A site that mixes nonpolar side chains with acidic and basic groups requires a binder to cover greasy surface without leaving charges unpartnered. Here that surface lay across helices and strands of an AMP-binding enzyme from Betaproteobacteria, and the binder was a 74-residue minibinder. All structures and binding effects below are model predictions, not experimental findings.

Target sequence: MAEAAVVGKPHEVKGEAVVAFVVLKGPRPTGEEARKIAAELKSWVAHEIGKIAQPDDIRFGENLPKTRSGKIMRRLLRSIAKGEEITQDTSTLENPQILDQLQEPA

Starting binder: QEEAVREMKRELRQRKRAVRKALRRRQRRKRNDDDDDEDDADDELLKALEKFIKVLVDFLGRPDWKALLKAILQ

In silico complex, binder last:
Amino acid sequence: MAEAAVVGKPHEVKGEAVVAFVVLKGPRPTGEEARKIAAELKSWVAHEIGKIAQPDDIRFGENLPKTRSGKIMRRLLRSIAKGEEITQDTSTLENPQILDQLQEPA
Amino acid sequence: QEEAVREMKRELRQRKRAVRKALRRRQRRKRNDDDDDEDDADDELLKALEKFIKVLVDFLGRPDWKALLKAILQ
């Protein structure tokens, strides 16, 4: 059940920010626990790859939006990351609260 | 147990190499100024990073993940 998807969004300083949407095997973390896990993931990427690849934002959900074929809906995730109005078809979502969860920053 | 750690080290190394390769290609394409290829290069980098993060997130589900990460980073 662990999943991840990474998208980009415009960034005022560096041109493009990296946003990671994460589903952990356990319960969806919130509050301080979510911030700790996000910080650990960011630190790992910066250490292993470099700061240029470090996610600027990590968000946690209970699931990721997927098409009927099971592919992650990256265009929808980009809209969520940008805070834009969602115009894509969301009829395949198992739970509409997935969108609210992924719109909430860690 | 040792085989699982070795496989995980190999997978992390492979994903890290893919991200670094995608970063070099992205920087090279931006200098060449190709609008259509620029979007593809950004997608390549983000997908490679996504796979690396998936491995990390799977790893966080293990009860011994801190000890394993320390051993892998050695």

Each mutant was built on and compared with the parent, meaning the best design so far. Mutated positions belong to the binder, and their partners are marked as the target's.

In the model, R20->K + L49->R + E50->D seemed to diminish affinity. No reliable pose emerged, so the new contacts were unknown. In the parent, R20 hydrogen-bonded to the target's E48 backbone, L49 lay against target V45, and E50 reached both the target's V6 backbone and R74. A charge on nonpolar surface and a shortened acid were both plausible liabilities.

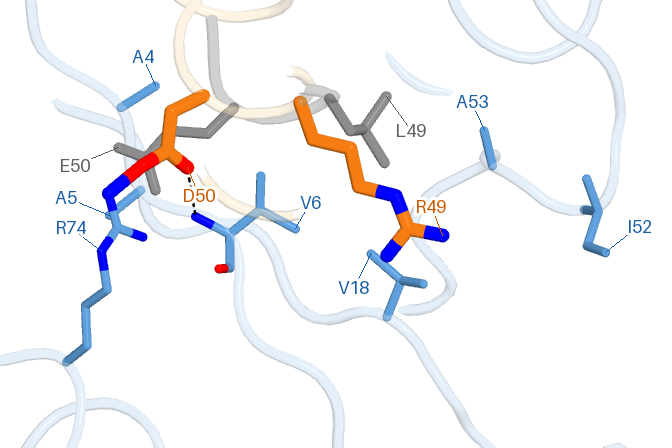
E50->D and L49->R near target A4, V6, V18, I52 and R74, with old side chains gray, new ones orange and target residues blue. Each close-up shows one of several predicted models, with close polar atoms joined by dashes; some don't hold up in repeat predictions, and the text doesn't count them.

The predicted status of K21->R + K66->R + L69->M was improved affinity, and this mutant became the parent. On helix 3, K66 had lacked a steady partner, whereas R66 formed a salt bridge with target E40, a likely source of the gain. M69 covered target W44 as leucine had, and position 21 stayed off the interface.

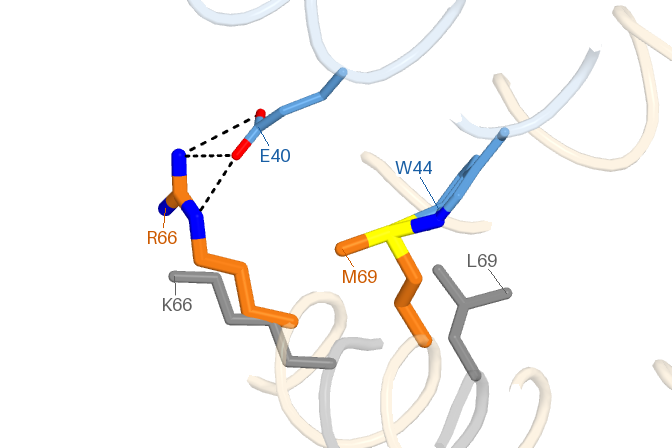
K66->R and L69->M with target E40 and W44.

With L46->I + K54->R + R66->W swapped in, the binder ended up weaker in the prediction. I46 still met target V6 and V7, and R54 exchanged packing on target A2 and E3 for a hydrogen bond to the A4 backbone. W66 gave up the salt bridge to target E40 and found no replacement, the most evident cost.

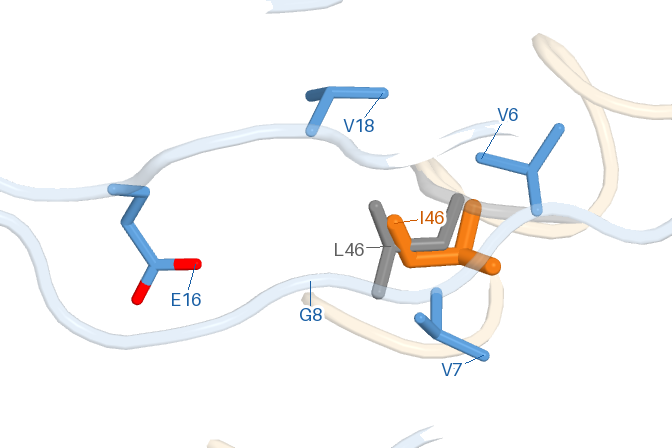
L46->I beside target V6, V7 and V18.

The E50->Q + F52->Y + L73->F mutant was predicted to keep roughly the parent's affinity. Q50 retained the target's V6 backbone and hydrogen-bonded to R74 in place of the salt bridge, suggesting that a charge was not essential there. Y52 held target V45 and I49 but left E48, while F73 held target W44 and E48 but left H47.

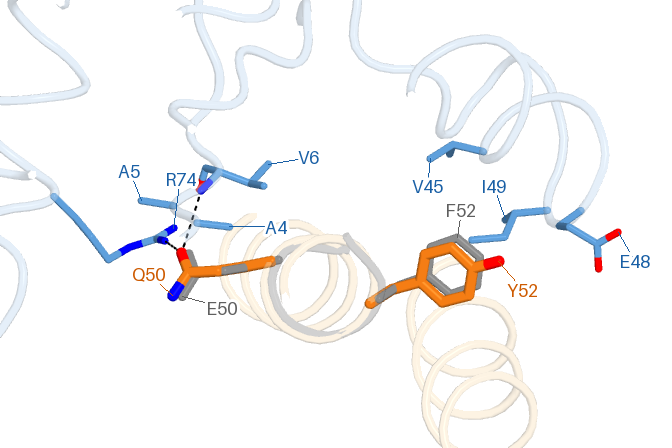
E50->Q and F52->Y with target V6, V45, I49 and R74.

D42->N + L46->I + L56->A seemed to lower computed affinity. N42 removed a like charge near target E16, and I46 preserved the existing contacts. On helix 2, however, L56 had spanned target L41 and W44, and alanine reached only W44, probably leaving that hydrophobic patch underfilled.

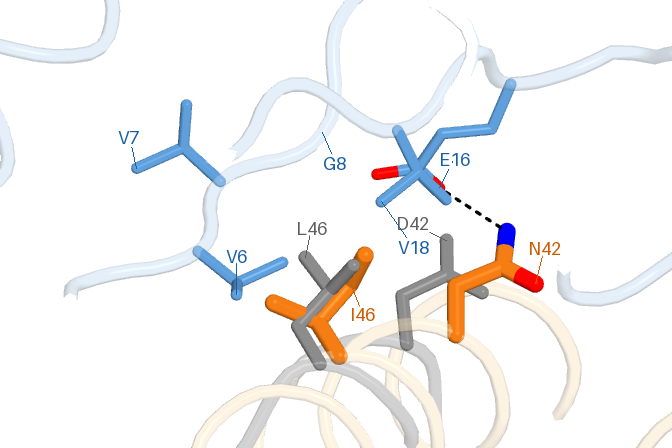
L46->I and D42->N near target V6, V7 and E16.

For F52->P + L56->F + L60->V, modelled affinity stood below the parent's. P52 lost target V45 and E48 while picking up W44, and proline may also have strained helix 2. F56 added target E40 to its contacts, and loop residue 60 moved from target L41 and W44 to L24.

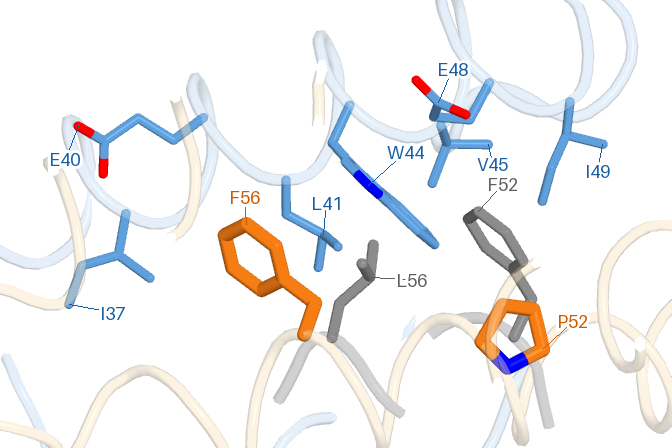
L56->F and F52->P against target L41, W44, V45 and I49.

Swapping in R26->A + F52->Y + K54->R left predicted binding much like the parent's. A26 forfeited a salt bridge to target E16, while Y52 traded contact with target E48 for packing and a hydrogen bond at W44. R54 left target A2 and E3 and bonded to the A4 backbone, but approached the like charge of R74. Gains and losses may have cancelled.

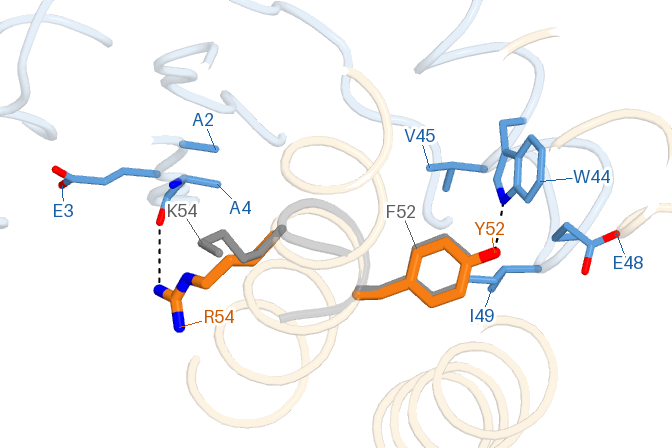
F52->Y and K54->R with target A4, W44, V45 and I49.

The L45->F + L46->Y + K47->R mutant was predicted to gain affinity and was carried forward. Helix 2 positions 45 and 47 had lacked steady partners, but F45 now rested on target A53, and R47 bonded to the target's V6 backbone and lay along R74 despite their shared charge. Y46 extended the leucine's coverage of target V6 and V7 to G8 and E16, hydrogen-bonding to the latter. Tyrosine appeared suited to a nonpolar strand bordered by an acid, although any of the three mutations could have contributed.

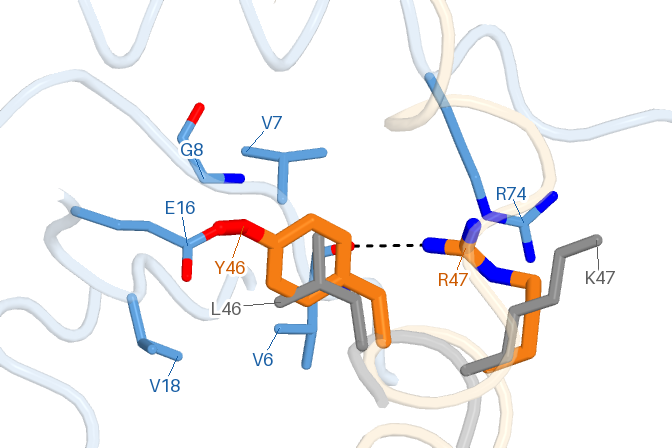
L46->Y and K47->R beside target V6, V7, G8, E16 and R74.

K16->E + L49->A + D58->A appeared to reduce modelled affinity. On helix 1, the salt bridge from K16 to target E48 became a pairing of like charges. A49 scarcely reached target V6 and lost A53, and A58 surrendered a salt bridge to target K25. Each change offered a plausible cause.

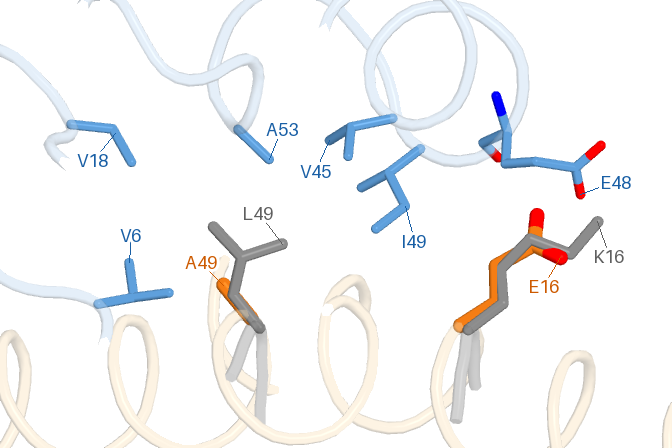
L49->A and K16->E near target V6, E48, I49 and A53.

The computed standing of R26->A + R47->K + K54->Y + L73->N was diminished affinity. A26 dropped the bridge to target E16, and K47 stayed against target R74 but lost the V6 backbone bond. N73 only grazed target H47, which leucine had covered. Better packing by Y54 on target A2 and E3 apparently did not compensate.

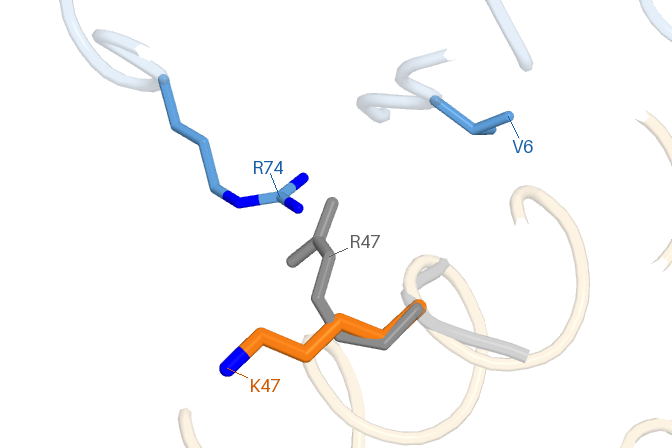
R47->K with target V6 and R74.

Introducing K16->L + R20->K + E50->R + L56->A gave a binder predicted to be weaker. L16 kept its packing but lost the bridge to target E48, and position 20 remained marginal. R50 stayed on the strand without bonding to the target's V6 backbone or R74, and binder R47 lost those partners too. A56 again fell short of target L41.

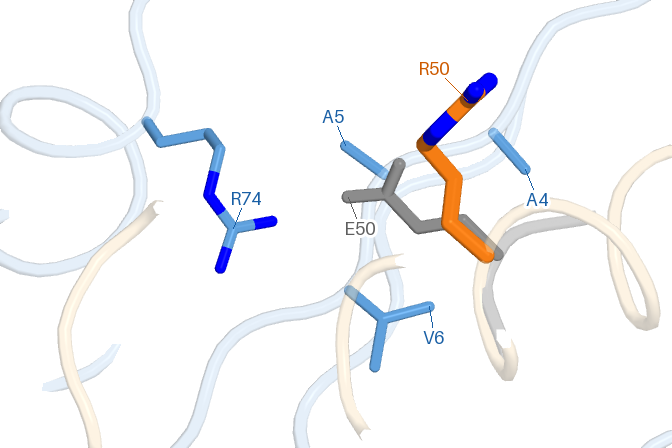
E50->R against target A4, A5, V6 and R74.

The E50->L + F52->Y + W65->N mutant was expected to lose affinity. L50 touched target A5 and V6 but could not reproduce the glutamate's polar bonds, and binder R47 again lost its backbone bond. Y52 shifted from target V45 and E48 to W44, and N65 gave up a faint contact with target E40. Because Y52 had been tolerated in other mutants, position 50 was the likelier cause.

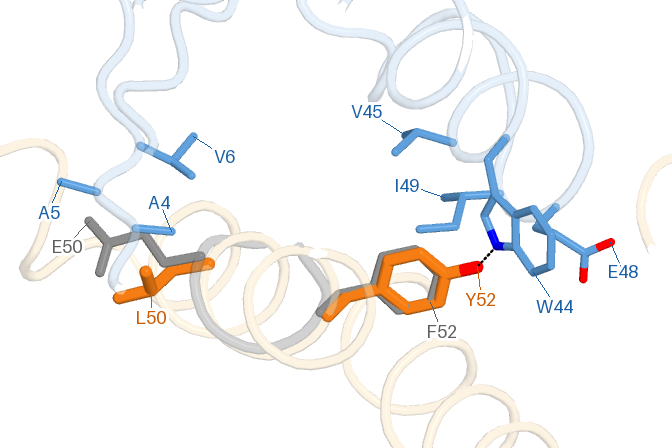
E50->L and F52->Y with target A5, V6, W44 and I49.

D36->W + D40->T + I53->W + K54->W seemed to leave predicted affinity about intact. Whereas I53 had touched target A4 and V45, W53 spread across a hydrophobic patch including V6, A20, V22, L41 and V45. W54 packed near the target's N terminus and bonded to its A4 backbone, and W36 reached target K9 and P10. The loss of the bridge from D40 to target R78, and of some packing by binder F52 and V57, may have offset these additions.

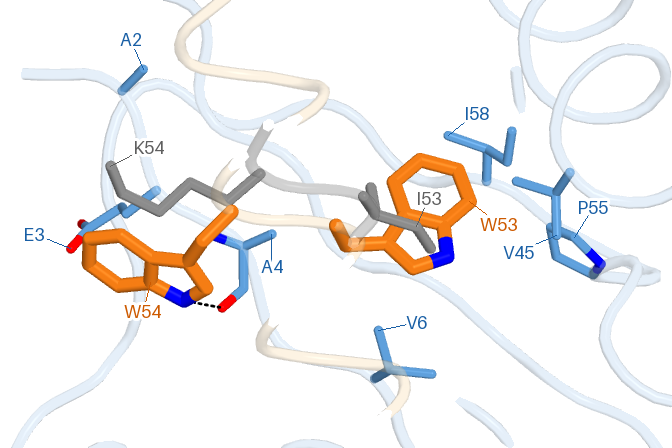
I53->W and K54->W among target E3, A4, V6, V45 and P55.

For D37->Q + K54->G + F59->K, the predicted status was approximately retained affinity. None of the replaced residues had done more than brush the target, and their successors added nothing. The target's V6 backbone lost its bond to binder R47 without evident penalty.

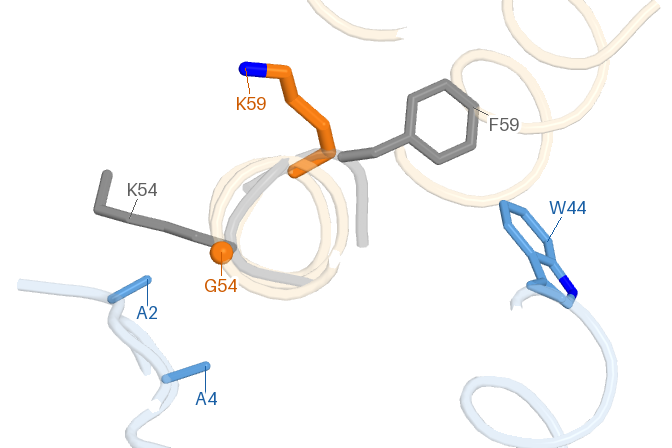
K54->G and F59->K with target A2, A4 and W44.

With R20->L + L23->I + D37->E + L60->V in place, the binder ended up stronger in the model, and this mutant became the parent. V60 moved from target L41 to L24, I23 stayed on target I52, and positions 20 and 37 contributed little contact before or after. Binder R66 gained a bridge to target E33, while binder K16 exchanged its bridge to target E48 for a backbone hydrogen bond. The local contacts did not clearly explain the gain.

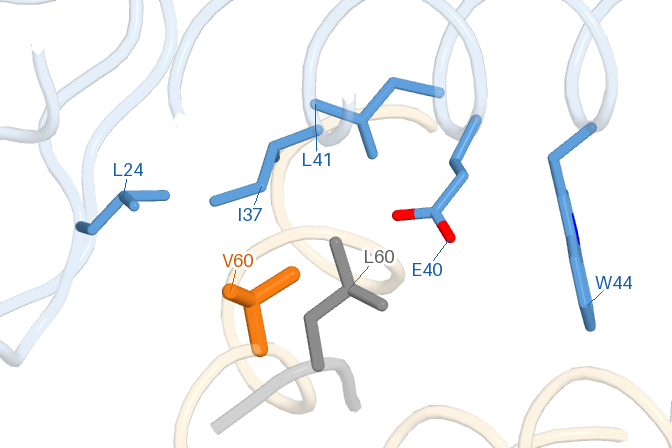
L60->V near target L24, I37 and L41.

The E37->D + R47->K + V57->F mutant was predicted to lose affinity. Position 37 remained unengaged, and K47 lost the target's V6 backbone and most contact with R74. F57 added target I37 and W44 to the valine's V22, L24 and L41. However, binder I53 left target V45 and binder L56 left target L41, suggesting that the ring crowded its neighbors.

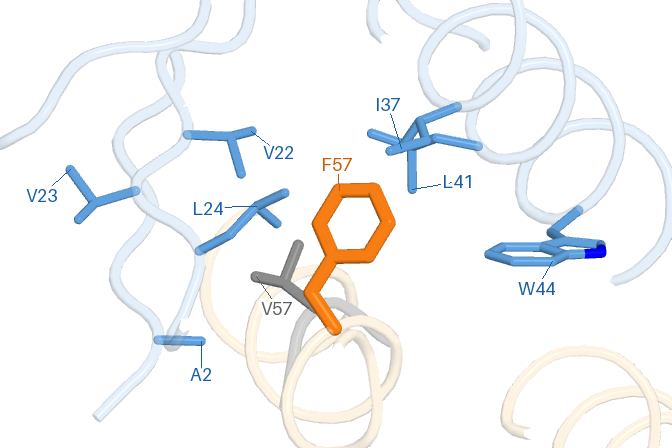
V57->F among target V22, L24, I37, L41 and W44.

F45->S + L49->A + L56->W + V57->F seemed to diminish computed affinity sharply. S45 and A49 both abandoned target A53, and A49 hardly reached target V6. W56 kept the leucine's partners, while F57 extended to target I37 and F60, and binder I53 again left target V45. Removing bulk from one end of helix 2 while adding it to the other probably unseated the helix.

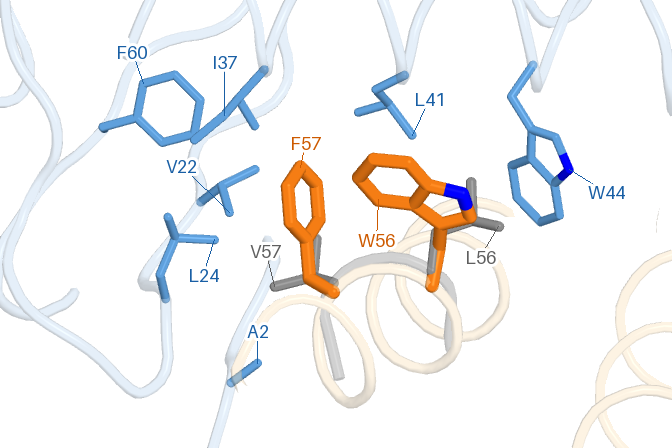
V57->F and L56->W with target V22, L24, L41, W44 and F60.

The best design combined K21->R + K66->R + L69->M, L45->F + L46->Y + K47->R and R20->L + L23->I + D37->E + L60->V. It had a confidently modelled interface and was predicted to bind far better than the start.

Final binder: QEEAVREMKRELRQRKRAVLRAIRRRQRRKRNDDDDEEDDADDEFYRALEKFIKVLVDFVGRPDWRALMKAILQ

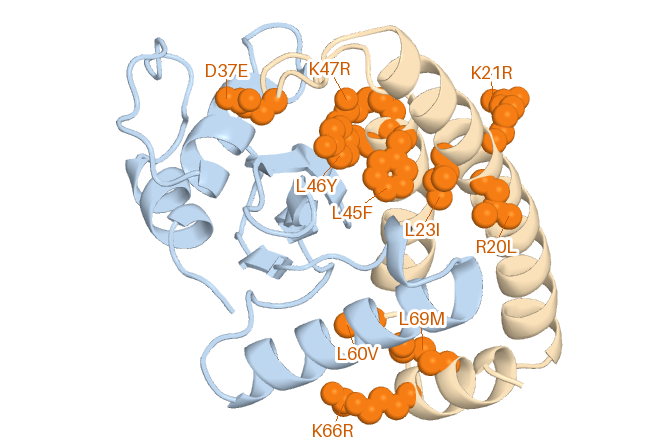
The final complex, with the target pale blue, the binder pale orange and side chains that differ from the start as orange spheres.

The predictions favored an interface carried by helix 2, with F45 and L49 over target A53, Y46 along the strand and bonded to target E16, and an aromatic residue at 52 against target I49. Binder I53, L56, V57 and V60 supplied aliphatic cover for target V45, L41, W44 and L24. Position 50 appeared to need glutamate or glutamine to reach the target's V6 backbone and R74, and arginine was favored at 47. At the edges, binder K16 and R66 complemented target E48 and E40, while binder M69 and L73 covered target W44.

Although no mutation was tested alone, the predictions argued against alanine at 49 or 56, proline at 52, phenylalanine at 57, an acid at 16, and short, basic or nonpolar residues at 50. Overall, they favored nonpolar side chains sized to the surface, flanked by polar groups long enough to reach their partners.